A histidine sits at the start of a short helix in CopZ, between the two cysteines of its metal-binding motif. Its ring can both pack against other side chains and form hydrogen bonds, so a binder has more than one way to approach it. CopZ is a copper chaperone, here from Bacillaceae, and the binder was an antibody Fv. All structures and binding outcomes below came from computation, and none was measured.

Target sequence: MKTDIIEVDGMTCGHCKSSVEGALHQLEGVEKAEVNLDAKQVTVDYDEGKVTVSAMKSEIEDQGFDPK

Starting design: VH: EVQLVESGGGLVQPGGSLRLSCAASGFTLGYYFMHWVRQAPGKGLEWVAATLPEFGLITYADSVKGRFTISADTSKNTAYLQMNSLRAEDTAVYYCARFDFLTGMAFPYWGQGTLVTVSS VL: DIQMTQSPSSLSASVGDRVTITCRASQSIHDALAWYQQKPGKAPKLLIYSADNLESGVPSRFSGSRSGTDFTLTISSLQPEDFATYYCQQDYEWDTFGQGTKVEIK

Predicted starting complex, target first:
Amino acid sequence: MKTDIIEVDGMTCGHCKSSVEGALHQLEGVEKAEVNLDAKQVTVDYDEGKVTVSAMKSEIEDQGFDPK
Amino acid sequence: EVQLVESGGGLVQPGGSLRLSCAASGFTLGYYFMHWVRQAPGKGLEWVAATLPEFGLITYADSVKGRFTISADTSKNTAYLQMNSLRAEDTAVYYCARFDFLTGMAFPYWGQGTLVTVSS
Amino acid sequence: DIQMTQSPSSLSASVGDRVTITCRASQSIHDALAWYQQKPGKAPKLLIYSADNLESGVPSRFSGSRSGTDFTLTISSLQPEDFATYYCQQDYEWDTFGQGTKVEIK
């Protein structure tokens, strides 16, 4: 299990936070995803044997946000 | 063309129940946050509940928790508000609204509303 | 919980007047604020999103601005069709509406 912080532009509201967290939790291997709107970040706890940061970023991008 | 049509309002006694429907057309309802917002006669707008069916997300205003249930049937492209244990203060026009990320994270689409009157 | 304090509760104005309506959030909501117009018997109509962006089809006499937790809707030259009730709404942490401002003809 690993914890990473992904910087994400474009998350400005509670709907944004819920959409990103919901999408990430659907990925196999993601245990927890928590968006901080003030910091423009999402903190992810994940199994690095099941999911990659690249896959999580791709999912965030699919929701319409800009992961860095 | 996006359209939302509410139905199911009416007169009900305190303690009674009603089920409101919000029939959607022009989009696939399950991919959008759908909200219920109410307005008591002569009063302002009050948010009631939201759902994002795709991710099973549901939330409620404190004033309705435990009494109201929001749901959606994506096969019918319809959202619902089941209202139980109704009180006089629940008397309002009930609107459904679609949240839209692309138009600035706001509600550009509203139905015309359905009136619920809770009175003896 | 985020409280939205909208002022004034009502105002009287003449056609051609500049009208300013204010909402204050009880905490930072960044730009997560929208403005709506509502006429009697009708659903609200979106005017401004993300504090200062004009919704498509809304006349350019409407504008929004933000200074910290204070948000302002301005109508630069009031028209007869602008007599309505106006609401602000935050969606930073779910949805809270202001109490509304009724704009009446003088």

The prefixes H: and L: mark the antibody's heavy and light chains, each numbered sequentially, and residues without a prefix belong to CopZ. At the start, H:Phe33, H:His35, H:Phe99 and H:Phe101 surrounded that histidine, His15. CDR-H2 lay along the helix from Ser18 to Gln26, while the light chain held Gly14, Leu37 and Asp38. Each variant was built on the working design, the best one so far, and compared with it.

## Variant 1: Three new rings

With H:p.Phe55Tyr, H:p.Met105Tyr and L:p.Asp95His, predicted binding was weaker. H:Phe55 had rested on Gly22, Ala23, Gln26 and Gln63, H:Met105 had covered Cys13 and Cys16, and L:Asp95 had only grazed His15. Each replacement added bulk, which may have crowded the interface, but the variant could not be placed reliably enough to tell. The starting design remained the working design.

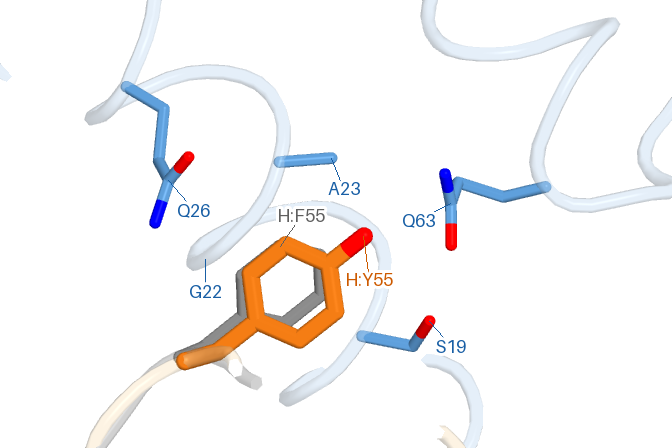
H:p.Phe55Tyr is laid onto the earlier pose near Gly22, Ala23, Gln26 and Gln63, with the old side chain gray, the new one orange and the target's residues blue. Throughout, dashed lines are the polar contacts of just the one model drawn; a bond that most other predictions lack is treated as absent in the text.

## Variant 2: Shorter side chains

The combination of H:p.Phe55Val, H:p.Leu57Val, H:p.Met105Ser and L:p.Asp91Ser was predicted to stabilize the complex. H:Val55 kept Gly22 and Ala23 but gave up the glutamines, and H:Val57 still touched Ser18. In CDR-H3, H:Ser105 kept Cys13 and let go of Cys16. L:Ser91 preserved the hydrogen bond to Gly14, which runs between backbones and needs no particular side chain.

Elsewhere, H:Leu52 settled against Ser19, H:Phe99 reached Cys13, and L:Asp95 formed a hydrogen bond to His15. Smaller residues may have let the partners sit closer, though no single replacement could be credited. All four were carried forward.

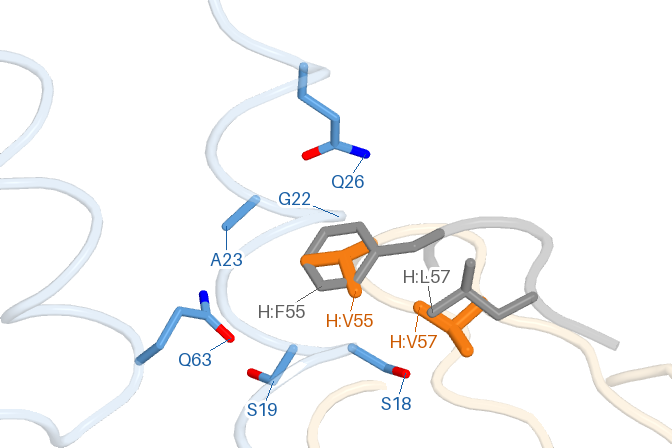
H:p.Phe55Val and H:p.Leu57Val are shown beside Ser18, Ser19, Gly22, Ala23, Gln26 and Gln63.

## Variant 3: Charges and a proline

Next came H:p.Glu54Lys, H:p.Thr103Pro and L:p.Asp52Ser, and the result was expected to be a stronger binder. H:Glu54 had used its backbone to bond with Gln26, whereas H:Lys54 only brushed Gln26, Asp62 and Gln63. The other two positions had no lasting contact with CopZ before or after.

The contacts did not explain the gain. Removing two negative charges and adding a positive one may have suited this acidic target, or proline may have stiffened CDR-H3. The three replacements joined the working design.

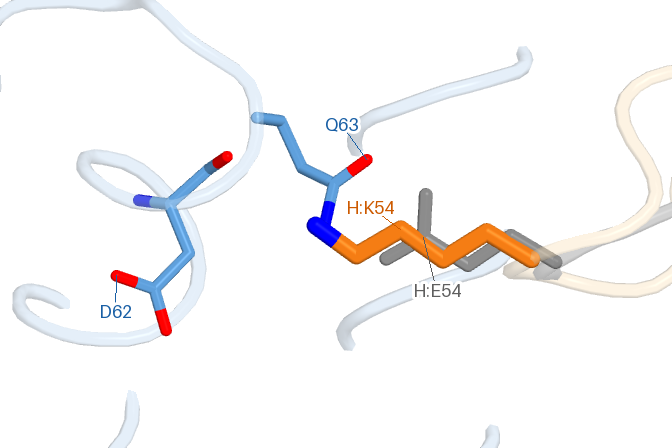
H:p.Glu54Lys is shown with the target's Asp62 and Gln63.

## Variant 4: Leucine in CDR-H1

On its own, H:p.Phe33Leu weakened predicted binding. Leucine still lay against His15, as phenylalanine had, but H:Leu52 lost Ser19 and L:Trp94 lost Ser18. In these surroundings, the ring may have helped position its neighbours along the helix. H:Phe33 stayed.

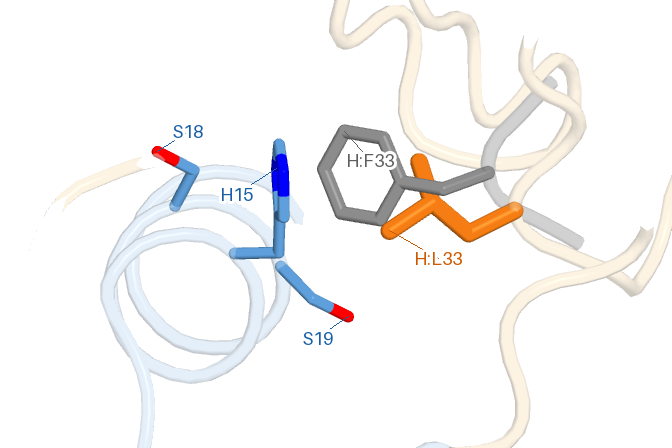
H:p.Phe33Leu is shown next to His15, Ser18 and Ser19.

## Variant 5: Moving aromatic bulk

Together, H:p.Val55Phe, H:p.Phe99Gly and L:p.Trp94Glu were predicted to destabilize the complex greatly. H:Val55 had sat on Gly22 and Ala23, H:Phe99 on Cys13 and His15, and L:Trp94 on His15 and Ser18. No trustworthy pose emerged for the variant. Stripping two rings from around His15 was a plausible cause, although the larger residue at H:55 could also have contributed. The variant was set aside.

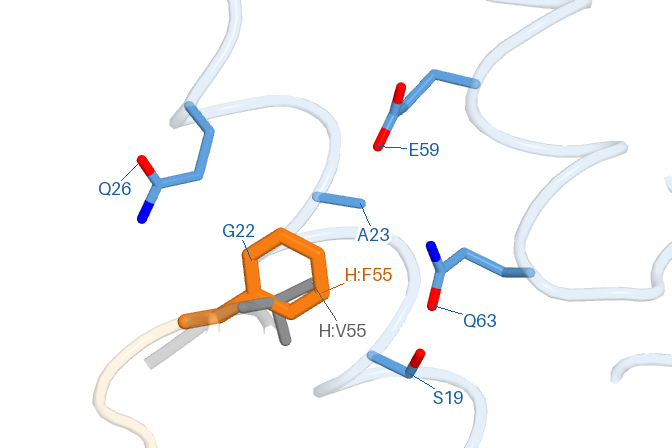
H:p.Val55Phe is shown near Ser19, Gly22, Ala23, Gln26 and Gln63.

## Variant 6: Along the helix

Predicted binding was weaker after H:p.Leu52Glu, H:p.Val55Trp and H:p.Phe101Leu. H:Glu52 did not maintain leucine's contact with Ser19, while H:Trp55 kept Gly22 and Ala23 and extended to Gln26. H:Phe101 had spanned Cys13, His15, Cys16, Ser19 and Phe65, but H:Leu101 reached only His15 and Cys16.

A broad, flat ring probably covers that patch better than a branched side chain, though its share of the loss was not isolated. None of these replacements was kept.

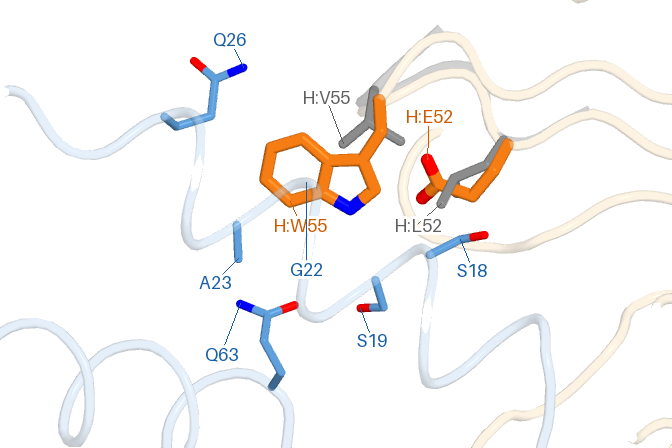
H:p.Val55Trp and H:p.Leu52Glu are shown near Ser19, Gly22, Ala23 and Gln26, with the old binder laid onto the new pose.

## Variant 7: Both chains around the motif

A design carrying H:p.Phe33Leu, H:p.Gly56Lys, L:p.Tyr92Gly and L:p.Asp95Asn was expected to be a far weaker binder. Beforehand, H:Phe33 had leaned on His15, L:Asp95 had hydrogen-bonded to it, and H:Gly56 had just skimmed Gln26. L:Tyr92 had bonded to the Gly14 backbone through its own, while also lying against Leu37 and bonding to Asp38.

Glycine removes that side chain and loosens the backbone, which made it a reasonable suspect. With four replacements and no dependable pose, however, the cause remained open. The working design was unchanged.

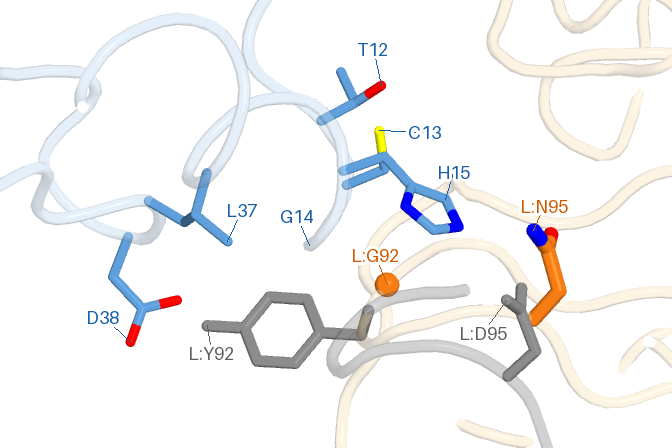
L:p.Tyr92Gly and L:p.Asp95Asn are shown with Gly14, His15, Leu37 and Asp38.

## Variant 8: Histidine facing histidine

The single replacement H:p.His35Thr strengthened predicted binding. H:His35 had formed a hydrogen bond to His15, and the shorter threonine made no persistent contact with the target, so the contacts alone did not account for the improvement. Perhaps the old ring had crowded His15, or its bond had not repaid the cost of burying a polar group. H:Thr35 was carried forward.

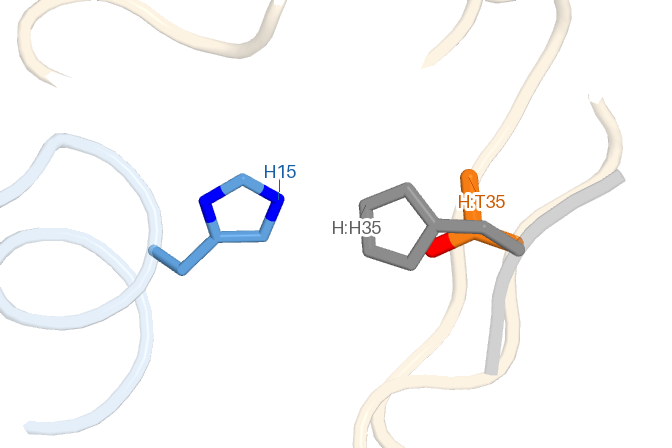
H:p.His35Thr is shown beside the target's His15.

## Variant 9: Leucine at the base of CDR-H3

H:p.Phe99Leu was predicted to destabilize the complex. Phenylalanine had touched both Cys13 and His15, and leucine retained only His15. The hydrogen bond to Thr12 also shifted from H:Ser105 to the backbone of H:Gly104, hinting at a small rearrangement of the loop. Being hydrophobic was apparently not enough here without the ring's shape and reach, and H:Phe99 was retained.

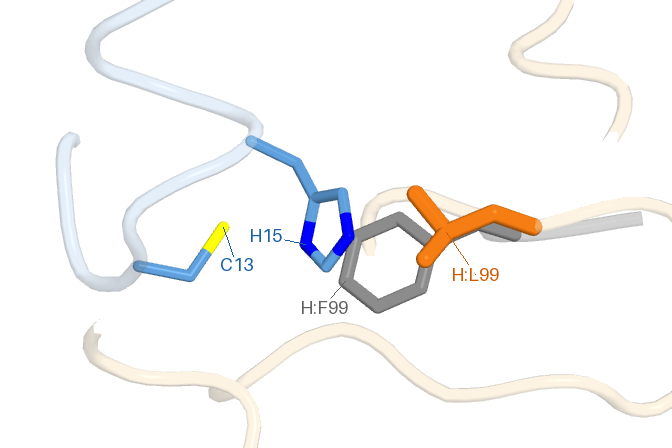
H:p.Phe99Leu is shown with Cys13 and His15.

## Variant 10: Trading hydroxyls

Combining H:p.Lys54Pro, H:p.Phe99Tyr and H:p.Ser105Ala gave what was expected to be a weaker binder. H:Pro54 kept a backbone hydrogen bond to Gln26, which H:Lys54 was by now making, but removed the positive charge. H:Tyr99 preserved the packing on Cys13 and His15 and added a hydrogen bond to His15. H:Ala105 still touched Cys13 but lacked the hydroxyl with which serine had engaged Thr12.

The lost bond, the lost charge or a hydroxyl in a tight space could each have been responsible. The working design stayed as it was.

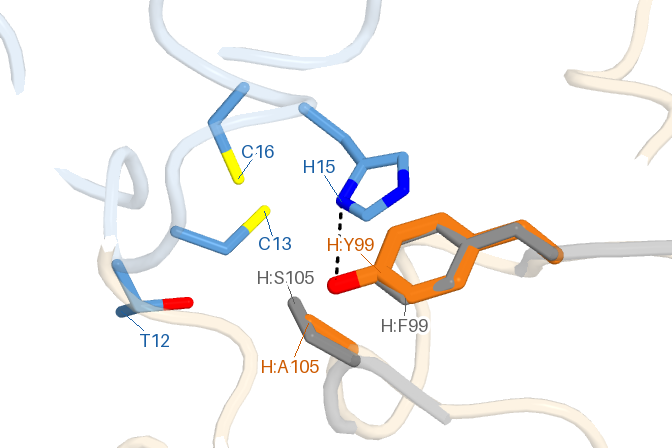
H:p.Phe99Tyr and H:p.Ser105Ala are shown near Thr12, Cys13, His15 and Cys16.

## Variant 11: Serine in CDR-H1

H:p.Phe33Ser left predicted binding about the same. Serine remained in contact with His15 and added a hydrogen bond, while L:Asp95 gained packing against the same ring. These gains may have offset the loss of aromatic surface. With no clear advantage, the replacement was not adopted.

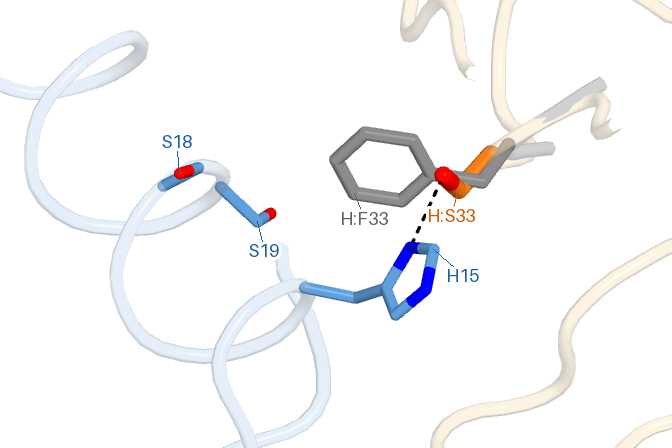
H:p.Phe33Ser is shown next to His15, Ser18 and Ser19.

## Variant 12: Glutamate in CDR-L3

Predicted binding changed little with L:p.Trp94Glu. Tryptophan had rested on His15 and Ser18, whereas glutamate found no regular partner, and L:Asp95 again packed against His15. The large ring therefore seemed dispensable, which suggested that the heavy-chain replacements had mattered more in variant 5. L:Trp94 remained in the working design.

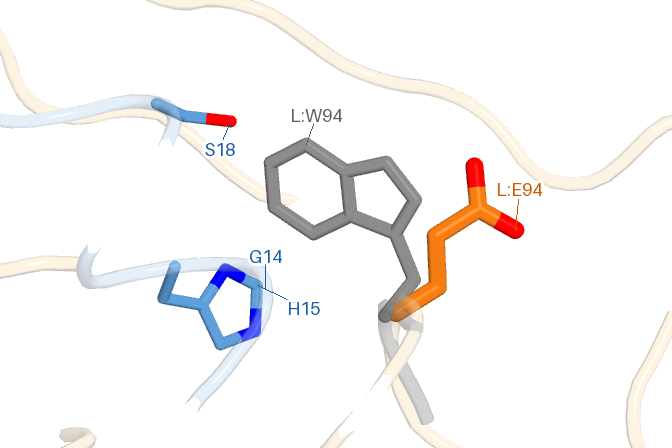
L:p.Trp94Glu is shown with Gly14, His15 and Ser18.

## Variant 13: Proline at the base of CDR-H3

With H:p.Phe99Pro, predicted binding was much weaker. Proline held neither Cys13 nor His15, and nearby H:Phe101 came away from Cys13, His15 and Cys16. Because proline restricts the backbone as well as shortening the side chain, it probably reshaped the loop and so displaced a second ring. The replacement was discarded.

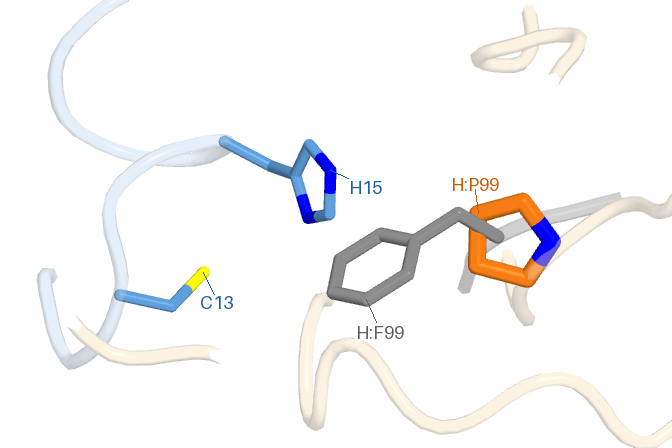
H:p.Phe99Pro is shown beside Cys13 and His15.

## Variant 14: Serine in CDR-H2

H:p.Val55Ser was predicted to destabilize the complex severely. Like valine, serine touched Gly22 and Ala23, and it even added hydrogen bonds to Gln63 and the backbone of Ser19.

Glycine and alanine leave a shallow, largely nonpolar patch on a helix. Valine's methyl groups probably suited it better than a hydroxyl, whose new bonds may merely have replaced bonds to water. H:Val55 stayed.

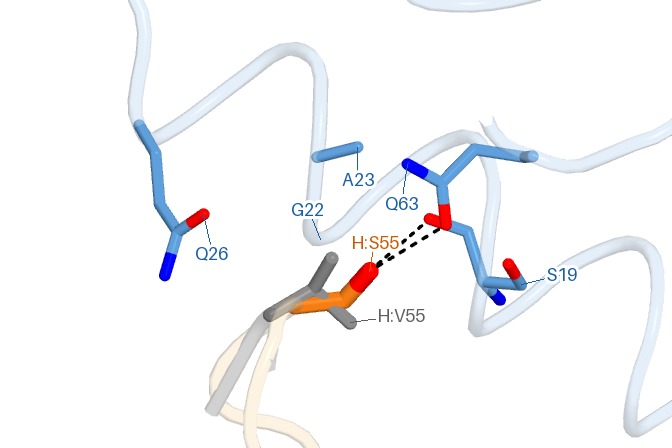
H:p.Val55Ser is shown near Ser19, Gly22, Ala23, Gln26 and Gln63.

## Variant 15: Returning to leucine in CDR-H1

H:p.Phe33Leu was tried again, and this time predicted binding was stronger. H:Leu33 lay against His15, as phenylalanine had, and H:Leu52 once more lost Ser19. Now, however, the framework residue H:Trp47 reached His15, H:Leu102 met Gly64, and L:Trp94 gained Gly14.

The only sequence difference from variant 4 was threonine instead of histidine at H:35. Shrinking both neighbours may have let His15 settle deeper between the chains. The replacement was kept.

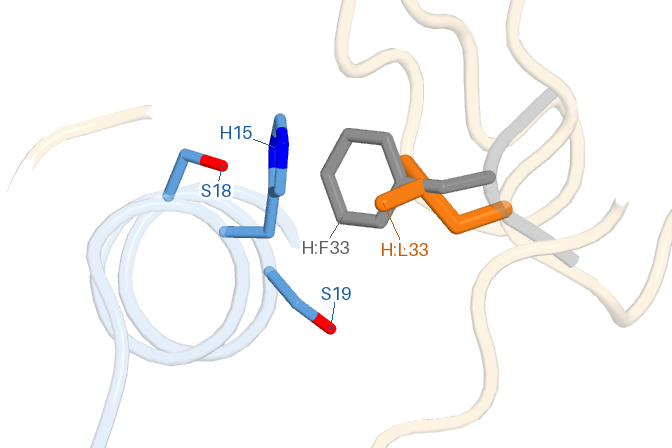
H:p.Phe33Leu is shown with His15, Ser18 and Ser19.

Variant 15 was the best design overall. Its predicted binding was far stronger than that of the starting design, although the modelled interface earned only moderate confidence.

Final design: VH: EVQLVESGGGLVQPGGSLRLSCAASGFTLGYYLMTWVRQAPGKGLEWVAATLPKVGVITYADSVKGRFTISADTSKNTAYLQMNSLRAEDTAVYYCARFDFLPGSAFPYWGQGTLVTVSS VL: DIQMTQSPSSLSASVGDRVTITCRASQSIHDALAWYQQKPGKAPKLLIYSASNLESGVPSRFSGSRSGTDFTLTISSLQPEDFATYYCQQSYEWDTFGQGTKVEIK

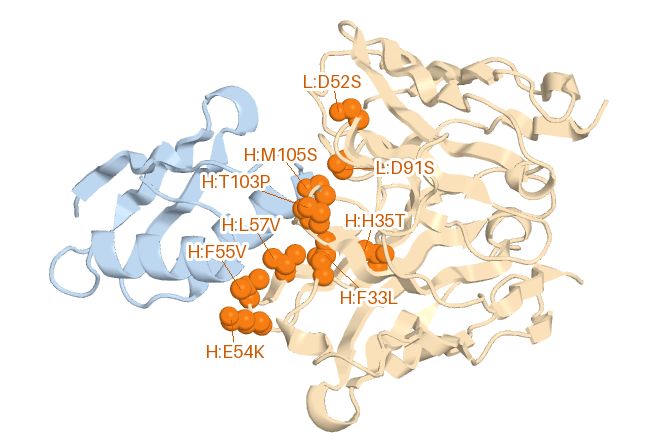
The whole final complex is shown with the target in pale blue, the binder in pale orange and the side chains that differ from the start as orange spheres.

## What CopZ asks of a binder

The predictions favored a roomy, mostly hydrophobic pocket for His15, with L:Asp95 as a polar partner. H:Phe99 had the clearest support, since both leucine and proline weakened predicted binding there. H:Phe101 spread across the cysteines to Phe65, though it was never replaced alone. Threonine was preferred to histidine at H:35, and leucine helped at H:33 only once that threonine was present.

Over Gly22 and Ala23, the models favored a compact nonpolar side chain, valine, at H:55. At the edges, the best design used L:Ser91 and L:Tyr92 to hold the Gly14 backbone, L:Tyr92 and L:His30 to bond with Asp38, and H:Ser105 to bond with Thr12. The ring of L:Trp94 appeared optional.

The predictions argued against losing the ring or adding proline at H:99, against serine at H:55 and, less certainly, against removing the side chain of L:Tyr92. They also gave little reason to add hydrogen bonds for their own sake, since a good fit seemed to matter more on this surface.